# Antibody Fv variants against a gammaproteobacterial single-stranded DNA-binding protein

Target, single-stranded DNA-binding protein: MAINVITVSGNLGKDCEQRWTPAGKAVASFSLPVKQGYGEHEKTSWVICKMFGAKAEKLPEHLKKGTKVTVIGEFVMEEWTDQNGSKRSAPVIIVNQLDFGGNQAGGQKPQTQQAPARNEPPMDFDYDVPF

Starting Fv: VH: QVELVQSGAEVKKPGESLKISCKGSGYTFTDHNIGWVRQAPGKGLEWMGEIIPEQDKSEYSPSFQGQVTISADKSISTAYLQWSSLKASDTAMYYCARFEKELSTAAYWGQGTLVTVSS VL: DIALTQPASVSGSPGQSITISCTGTSSDPNLLQLISWYQQHPGKAPKLMIYEVSKRPSGVSNRFSGSKSGNTASLTISGLQAEDEADYYCSSEDTLHLRFVFGGGTKLTVL

The two are predicted to dock like this:
Amino acid sequence: MAINVITVSGNLGKDCEQRWTPAGKAVASFSLPVKQGYGEHEKTSWVICKMFGAKAEKLPEHLKKGTKVTVIGEFVMEEWTDQNGSKRSAPVIIVNQLDFGGNQAGGQKPQTQQAPARNEPPMDFDYDVPF
Amino acid sequence: QVELVQSGAEVKKPGESLKISCKGSGYTFTDHNIGWVRQAPGKGLEWMGEIIPEQDKSEYSPSFQGQVTISADKSISTAYLQWSSLKASDTAMYYCARFEKELSTAAYWGQGTLVTVSS
Amino acid sequence: DIALTQPASVSGSPGQSITISCTGTSSDPNLLQLISWYQQHPGKAPKLMIYEVSKRPSGVSNRFSGSKSGNTASLTISGLQAEDEADYYCSSEDTLHLRFVFGGGTKLTVL
Repeated sequence: MAINVITVSGNLGKDCEQRWTPAGKAVASFSLPVKQGYGEHEKTSWVICKMFGAKAEKLPEHLKKGTKVTVIGEFVMEEWTDQNGSKRSAPVIIVNQLDFGGNQAGGQKPQTQQAPARNEPPMDFDYDVPF
Repeated sequence: QVELVQSGAEVKKPGESLKISCKGSGYTFTDHNIGWVRQAPGKGLEWMGEIIPEQDKSEYSPSFQGQVTISADKSISTAYLQWSSLKASDTAMYYCARFEKELSTAAYWGQGTLVTVSS
Repeated sequence: DIALTQPASVSGSPGQSITISCTGTSSDPNLLQLISWYQQHPGKAPKLMIYEVSKRPSGVSNRFSGSKSGNTASLTISGLQAEDEADYYCSSEDTLHLRFVFGGGTKLTVL
């Protein structure tokens, strides 16, 4: 058995999406910006976090744009063919554990979101993305 | 007793529209997804997509996205598969099937609807 | 994309055991844990024979059993009978990609 563990933190770029398998099991996903480097060389990598089971049923209502989380899970490059026939891939974390890392001061979170970095990869993975 | 009853066979010409139905009985319609499965003559089974009645949402296999519309009318416990413009390659048997969350697969199937599209 | 590969045909004599294979290609490490098997006679709807690799629905003969090893699932039919002559499909729910996939099907001939 090989070791595959990834732990990252970030603020959700948009609300968590909940969908269902053909049999009706909940699956939830959200995008998370992961920073690497310092100063003007700081890079942001967007990863897709996917949740299954009870987490996918219960957590999405608490996972809104701007929510800070730490996830522990397994890394995989998900691949698909888009509607134009082109092969695509995206970095995915299969979430094992999720912890909420942010607090709302006075019951309200600041509305300022981290501005997209100039070198931020395209966030839009929805051209025929299987989810 | 769970039963899925499909509409009758159809003979159509290319370019015509068509909507076929699958009526469920013997269970609470919104408790289960209904999937559509195509079988071309002499060929295998292909999952086309499904209706999720509890969420009022449809999901599609990438191969069928934009090719068909899957829908339901919850008030009469009926799922639908619809083409806006049929092609000869749409000639096939079409099954509806009720998916079972606890089995992770489909256990109840309709009798099938044969659709023949010829010019 | 996932694919489930089956042999096009298998054959056996009455009373023998036969095995039909279903081999997956997938990035989903759990794909084969959700394998189901369907029997289809000509002109009839498919019938569920096995789900979750090895579980048998009520009313399905215990002559039908399922297993897996590595990236291959297997349906075994013991005590082969004439009425077992049919097409057999494996299938899987791909929870990662929200899809349901069938194998290409295997025609079983009882000689």

The site centres on two target strands running from Arg19 to Val27, joined by a turn at Pro22 and Ala23. Nearby lie Lys50, Phe52, the strand from Val76 to Thr81, Val92, Ile94 and the tail ending in Phe131.

Binder residues are marked HC (heavy chain) or LC (light chain), and unmarked residues belong to the target. Numbering is sequential along each chain and follows no antibody scheme. All structures and outcomes here are computed predictions about the interface, not measurements. Each round is compared with the parent sequence, the best design up to that point.

## The CDR3 loops and CDR-H2

Round 1 changes HC Glu100 to Asp and LC His97 to Lys. The glutamate only grazes Ala23, and the histidine rests against Pro130. Computationally, the binder carrying this pair binds more favorably than the parent sequence, and both replacements carry forward.

LC Lys97 forms a salt bridge with Glu78 and a hydrogen bond to the Glu79 backbone, while HC Asp100 stays peripheral. Placing a positive charge beside this acidic strand probably explains the gain, though neither replacement is tested alone.

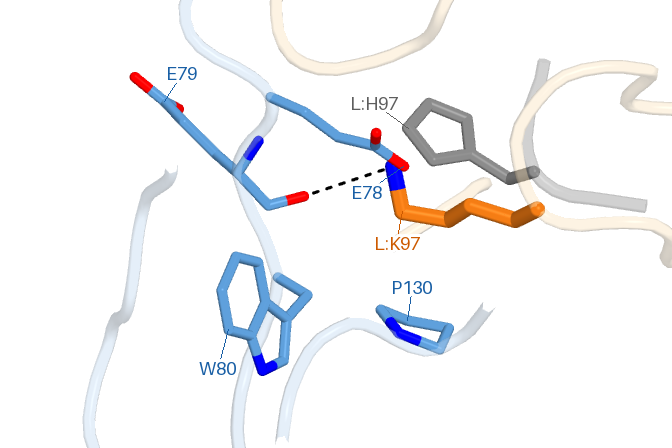
LC His97 to Lys near Glu78, Glu79, Trp80 and Pro130, with the old side chain gray, the new one orange and target residues blue. Dashes in these pictures mark polar contacts in a single prediction; only those that persist from model to model count as bonds in the text.

Round 2 changes HC Asp100 to Glu and LC Leu98 to Lys. The aspartate brushes Ala23, while the leucine nestles among Arg19, Thr21, Val27 and Phe131. With these in place, predicted binding is far weaker than for the parent sequence.

No reliable binding geometry emerges. Since the starting design accommodates HC Glu100, suspicion falls on the lysine, which would put a charge in a partly nonpolar site beside Arg19.

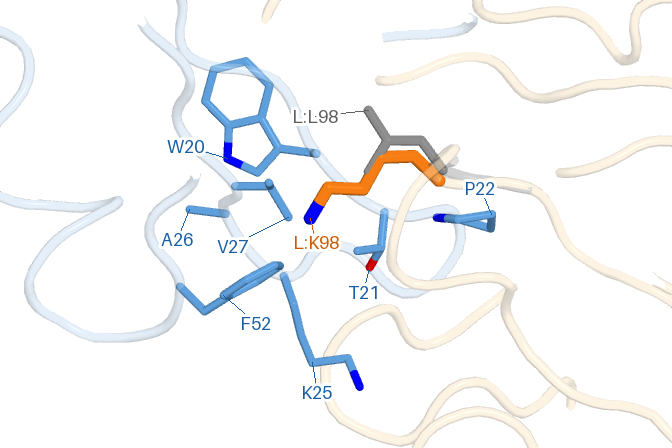
LC Leu98 to Lys, overlaid on the parent pose near Trp20, Thr21, Lys25 and Val27.

Round 3 changes HC Gln55 to His and LC Leu96 to Ser. The glutamine lies against Trp20. The leucine contacts Lys50 and Phe52, with its backbone hydrogen-bonded to Lys50. The predicted binding call is essentially unchanged, so the parent sequence stays.

HC His55 adds a hydrogen bond to Trp20, and LC Ser96 makes a backbone hydrogen bond with Phe131. However, LC Lys97 loses its links to Glu78 and Glu79, so gains and losses may cancel.

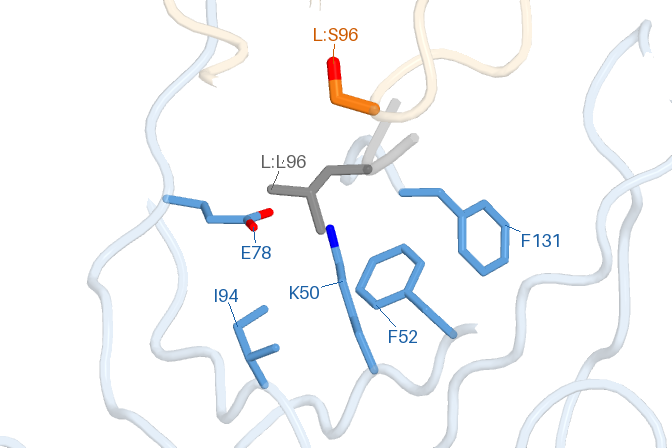
LC Leu96 to Ser, with Lys50, Phe52, Glu78, Ile94 and Phe131.

Round 4 changes LC Leu96 to Pro and LC Leu98 to Ile. The first leucine meets Lys50 and Phe52, the second Arg19, Thr21, Val27 and Phe131. Computationally, this binder performs comparably to the parent sequence, which is retained.

LC Pro96 keeps the Phe52 contact, and LC Ile98 touches Arg19, Trp20, Thr21 and Val27. Isoleucine plausibly preserves the nonpolar character this position needs.

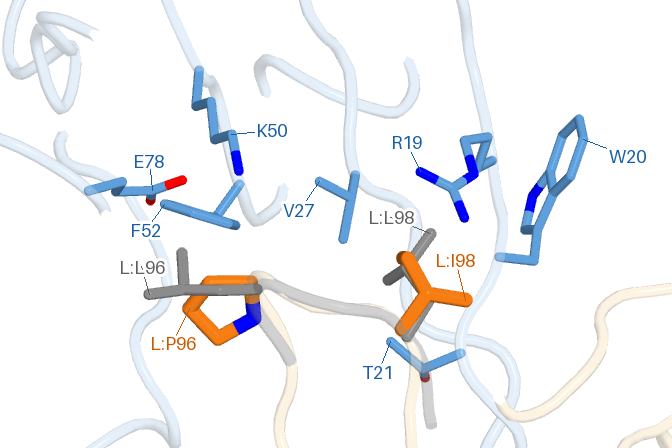
LC Leu98 to Ile and LC Leu96 to Pro, with Arg19, Thr21, Val27, Lys50 and Phe52.

## Around the Pro22 turn

Round 5 changes LC Pro29 to Val and LC Glu93 to Asp. The proline has no consistent contact. The glutamate lies along the turn, hydrogen-bonds to Thr21 and the Ala23 backbone, and forms a salt bridge with Lys25. With both in place, modelled binding is about the same, and the parent sequence stays.

The shorter LC Asp93 keeps the hydrogen bonds but loses Lys25 and Pro22. LC Val29 reaches Val76 and Ile94, which may compensate.

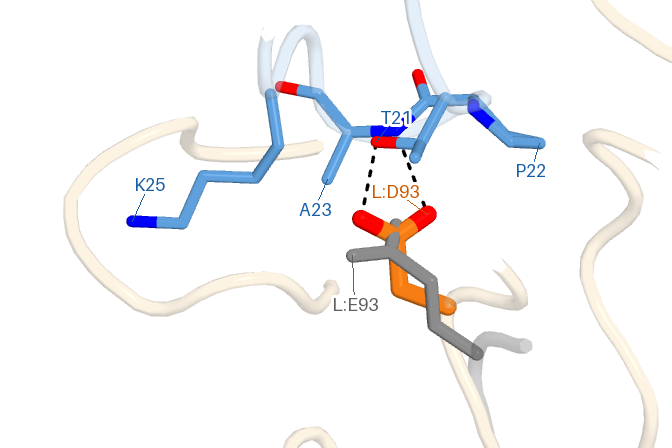
LC Glu93 to Asp, with Thr21, Pro22, Ala23 and Lys25.

Round 6 changes HC Glu59 to Lys and LC Glu93 to His. These glutamates pair with Arg19 and Lys25, respectively. The computed call is greatly weakened binding relative to the parent sequence.

The Fv cannot be placed with confidence. Lysine would likely repel Arg19, and histidine is a poor stand-in for a carboxylate at the turn.

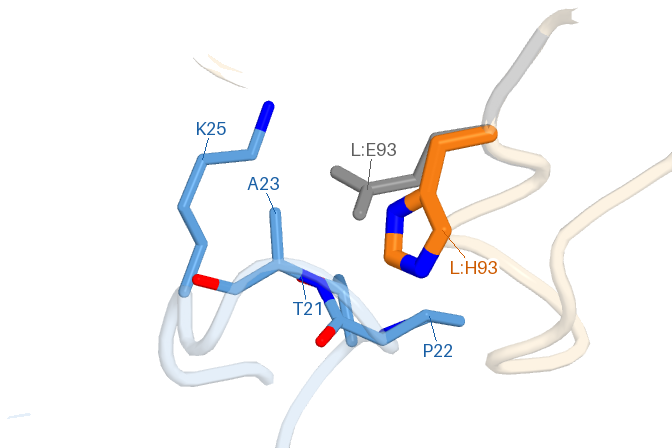
LC Glu93 to His, overlaid on the parent pose beside Thr21, Pro22, Ala23 and Lys25.

Round 7 changes the same partners of Arg19 and Lys25, this time HC Glu59 to Gln and LC Glu93 to Leu. Computationally, the resulting binder fares far worse than the parent sequence.

Again the complex is poorly defined. No positive charge is added here, which suggests that at least one of the acids matters in itself, although these rounds cannot say which.

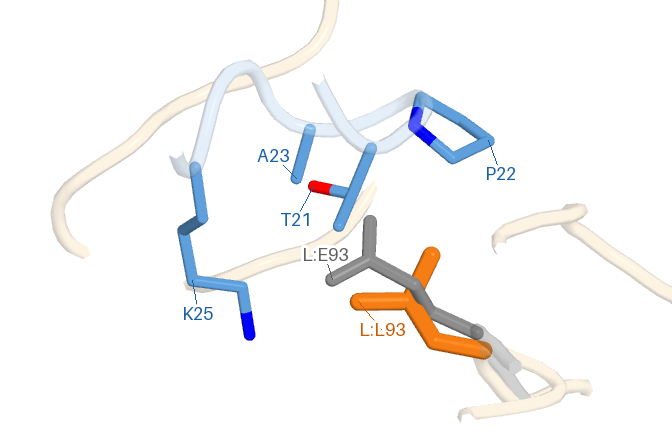
LC Glu93 to Leu, overlaid on the parent pose beside Thr21, Pro22, Ala23 and Lys25.

Round 8 changes HC Phe99 to Met and HC Asp100 to Tyr. The phenylalanine covers Pro22 and Ala23, while the aspartate scarcely reaches Ala23. With this pair in place, binding is expected to be far weaker than for the parent sequence.

There is no dependable structure to inspect. Losing a flat ring against the turn could be responsible, as could crowding CDR-H3 with tyrosine.

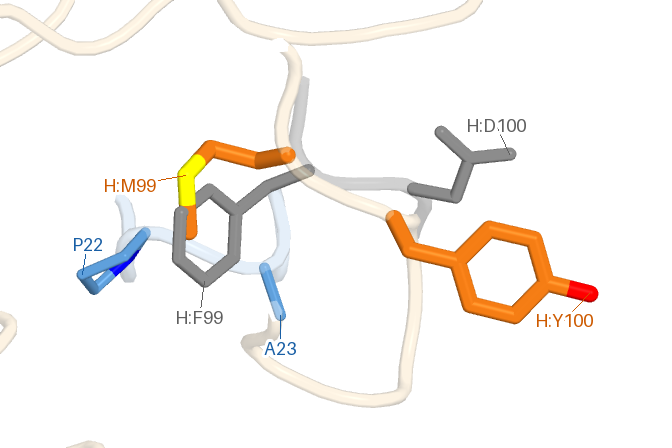
HC Phe99 to Met and HC Asp100 to Tyr, with Pro22 and Ala23.

## The Trp20 flank and the CDR-L3 face

Round 9 changes HC Gln55 to Ile and LC Leu96 to Phe. The glutamine contacts Trp20, and the leucine Lys50 and Phe52. The predicted call is improved binding, and both replacements enter the parent sequence.

LC Phe96 keeps the leucine's contacts and extends to Val76, Glu78, Val92 and Ile94, while HC Ile55 remains against Trp20. The ring's broader coverage of a largely hydrophobic patch is the likelier cause, but it is not isolated.

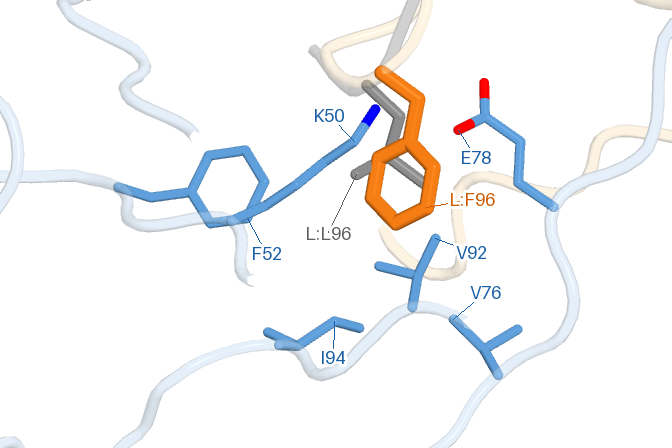
LC Leu96 to Phe, with Lys50, Phe52, Val76, Glu78, Val92 and Ile94.

Round 10 changes HC Ile55 to Trp and HC Lys57 to Asp. The isoleucine touches Trp20, and the lysine sits near the like-charged Arg19. Computationally, this variant binds less favorably than the parent sequence.

HC Trp55 still meets Trp20, and HC Asp57 finds no lasting partner. Removing an apparent repulsion brings no net benefit, and the contacts do not explain the decline.

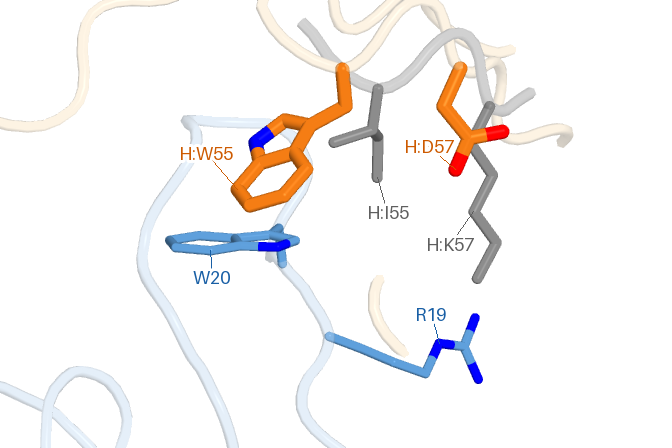
HC Ile55 to Trp and HC Lys57 to Asp, with Arg19 and Trp20.

Round 11 changes LC Glu93 to Pro and LC Thr95 to Ile. The glutamate bonds with Thr21, Ala23 and Lys25, and the threonine touches Thr21 and Phe52. With these in place, predicted binding is far weaker than for the parent sequence.

No trustworthy arrangement results. Proline cannot supply the carboxylate's bonds and may distort CDR-L3, and the bulkier isoleucine could also contribute.

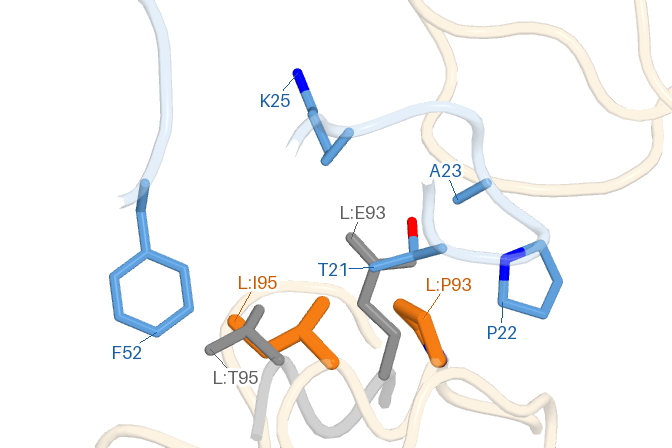
LC Glu93 to Pro and LC Thr95 to Ile, with Thr21, Ala23, Lys25 and Phe52.

Round 12 changes LC Lys97 to Leu and LC Leu98 to Glu. The lysine engages Glu78, Glu79 and Trp80, and the leucine Arg19, Thr21, Val27 and Phe131. The modelled call is sharply weakened binding relative to the parent sequence.

LC Leu97 touches Glu78 without a salt bridge, and LC Glu98 loses Phe131 and forms no ion pair with Arg19. Together with round 2, this suggests that LC position 98 dislikes either charge, though the lost lysine probably costs something too.

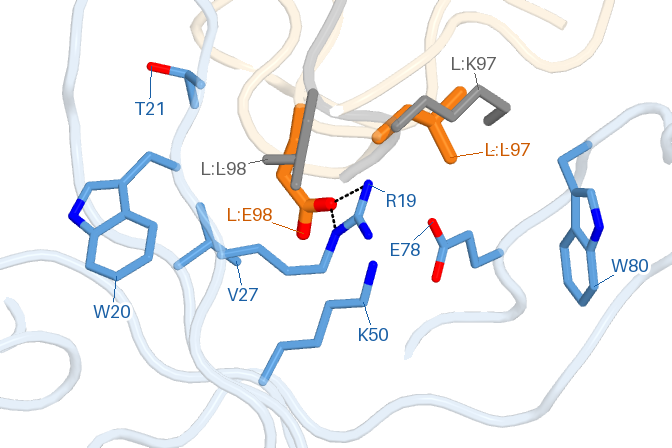
LC Leu98 to Glu and LC Lys97 to Leu, with Arg19, Thr21, Val27, Glu78 and Trp80.

Round 13 changes LC Glu93 to Asp and LC Phe96 to Ile. The glutamate holds the turn and Lys25, while the ring spans the patch around Phe52 and Ile94. Computationally, the binder carrying both compares very unfavorably with the parent sequence.

The Fv shifts, LC Ile96 merely skims Phe131, and both LC Asp93 and HC Glu59 lack their salt bridges. Aspartate is tolerated in round 5, so losing the ring seems the larger problem, unless the accompanying valine masks a cost there.

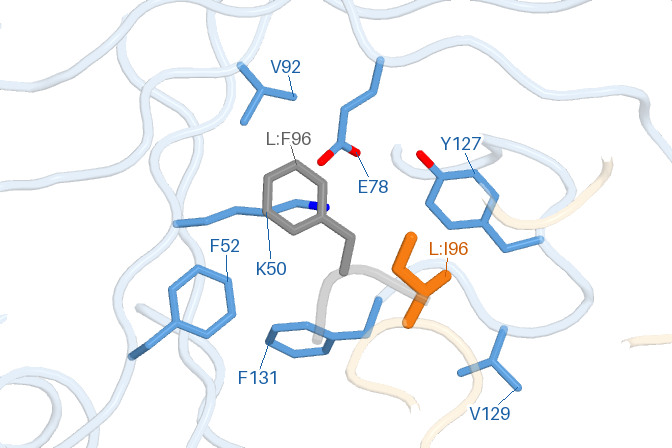
LC Phe96 to Ile, with Lys50, Phe52, Glu78, Val92 and Phe131.

## CDR-H2 and the light-chain rim

Round 14 changes HC Ile55 to Lys and LC Lys97 to Leu. The isoleucine rests on Trp20, and the original lysine engages Glu78, Glu79 and Trp80. With both in place, computed binding is weaker than for the parent sequence.

HC Lys55 keeps the Trp20 contact, but LC Leu97 leaves the acidic strand for Pro130. The missing salt bridge and hydrogen bond are a plausible cause.

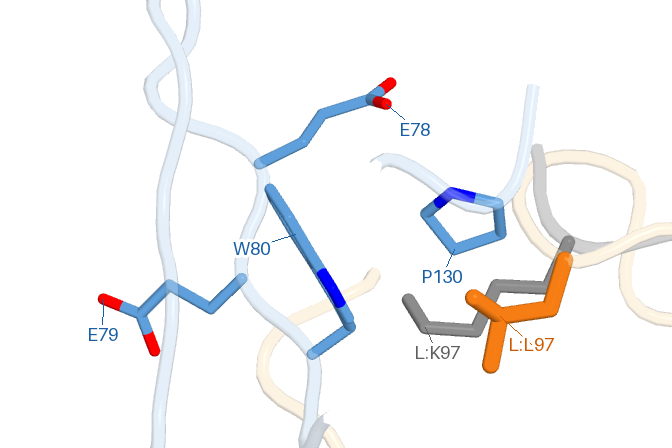
LC Lys97 to Leu, with Glu78, Glu79, Trp80 and Pro130.

Round 15 changes HC Ile55 to Gln and LC Leu31 to Phe. The isoleucine contacts Trp20, and the leucine has no persistent target contact. The predicted call is improved binding over the parent sequence, and both replacements are kept.

HC Gln55 also lies against Trp20, and LC Phe31 gains no stable contact. Elsewhere, HC Asn33 picks up a hydrogen bond to the Thr21 backbone. Contacts at the replaced positions do not explain the gain, which may be indirect.

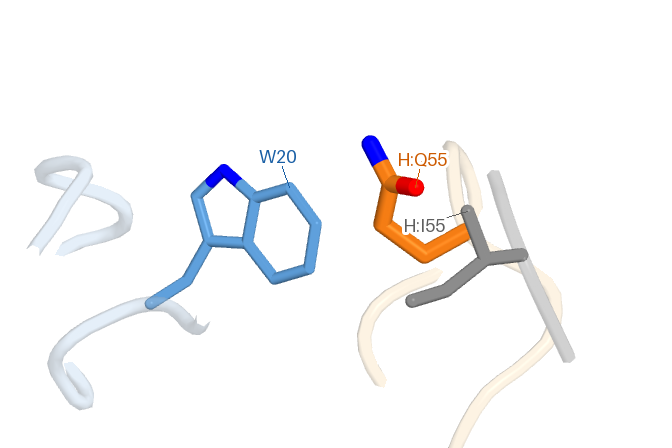
HC Ile55 to Gln, with Trp20.

## The whole interface

The best design overall is the round 15 variant: VH: QVELVQSGAEVKKPGESLKISCKGSGYTFTDHNIGWVRQAPGKGLEWMGEIIPEQDKSEYSPSFQGQVTISADKSISTAYLQWSSLKASDTAMYYCARFDKELSTAAYWGQGTLVTVSS VL: DIALTQPASVSGSPGQSITISCTGTSSDPNFLQLISWYQQHPGKAPKLMIYEVSKRPSGVSNRFSGSKSGNTASLTISGLQAEDEADYYCSSEDTFKLRFVFGGGTKLTVL

It differs from the start by HC Glu100 to Asp, LC Leu31 to Phe, LC Leu96 to Phe and LC His97 to Lys. Its interface is confidently modelled, and its predicted binding is far better than that of the start.

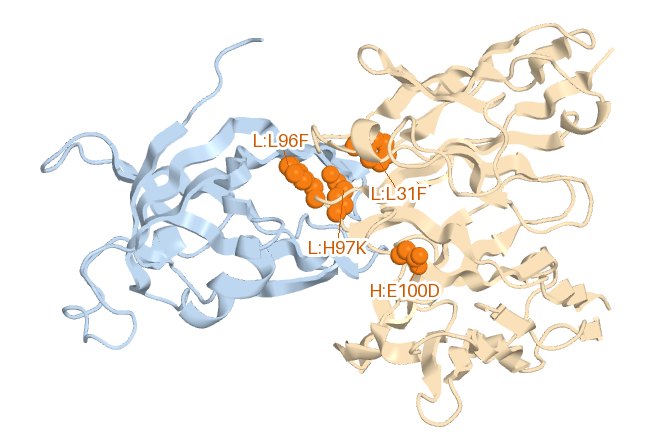
The final complex, with the target pale blue, the binder pale orange and side chains that differ from the start as orange spheres.

At the Pro22 turn and its strands, the predictions favor an acid at LC 93, with glutamate long enough to reach Lys25. They also favor keeping HC Glu59 opposite Arg19, HC Phe99 over the turn, and an aliphatic side chain at LC 98 against Thr21 and Val27. On the neighboring surface, they favor an aromatic ring at LC 96 for Phe52, Val92 and Ile94, and lysine at LC 97 for Glu78. HC 55 reaches Trp20 with every side chain tried, and glutamine serves well.

The predictions argue against charge at LC 98, removing the acids at HC 59 and LC 93, and giving up the HC 99 ring, the LC 96 ring or the LC 97 lysine. Because the replacements all come in pairs, each single-position preference remains an inference.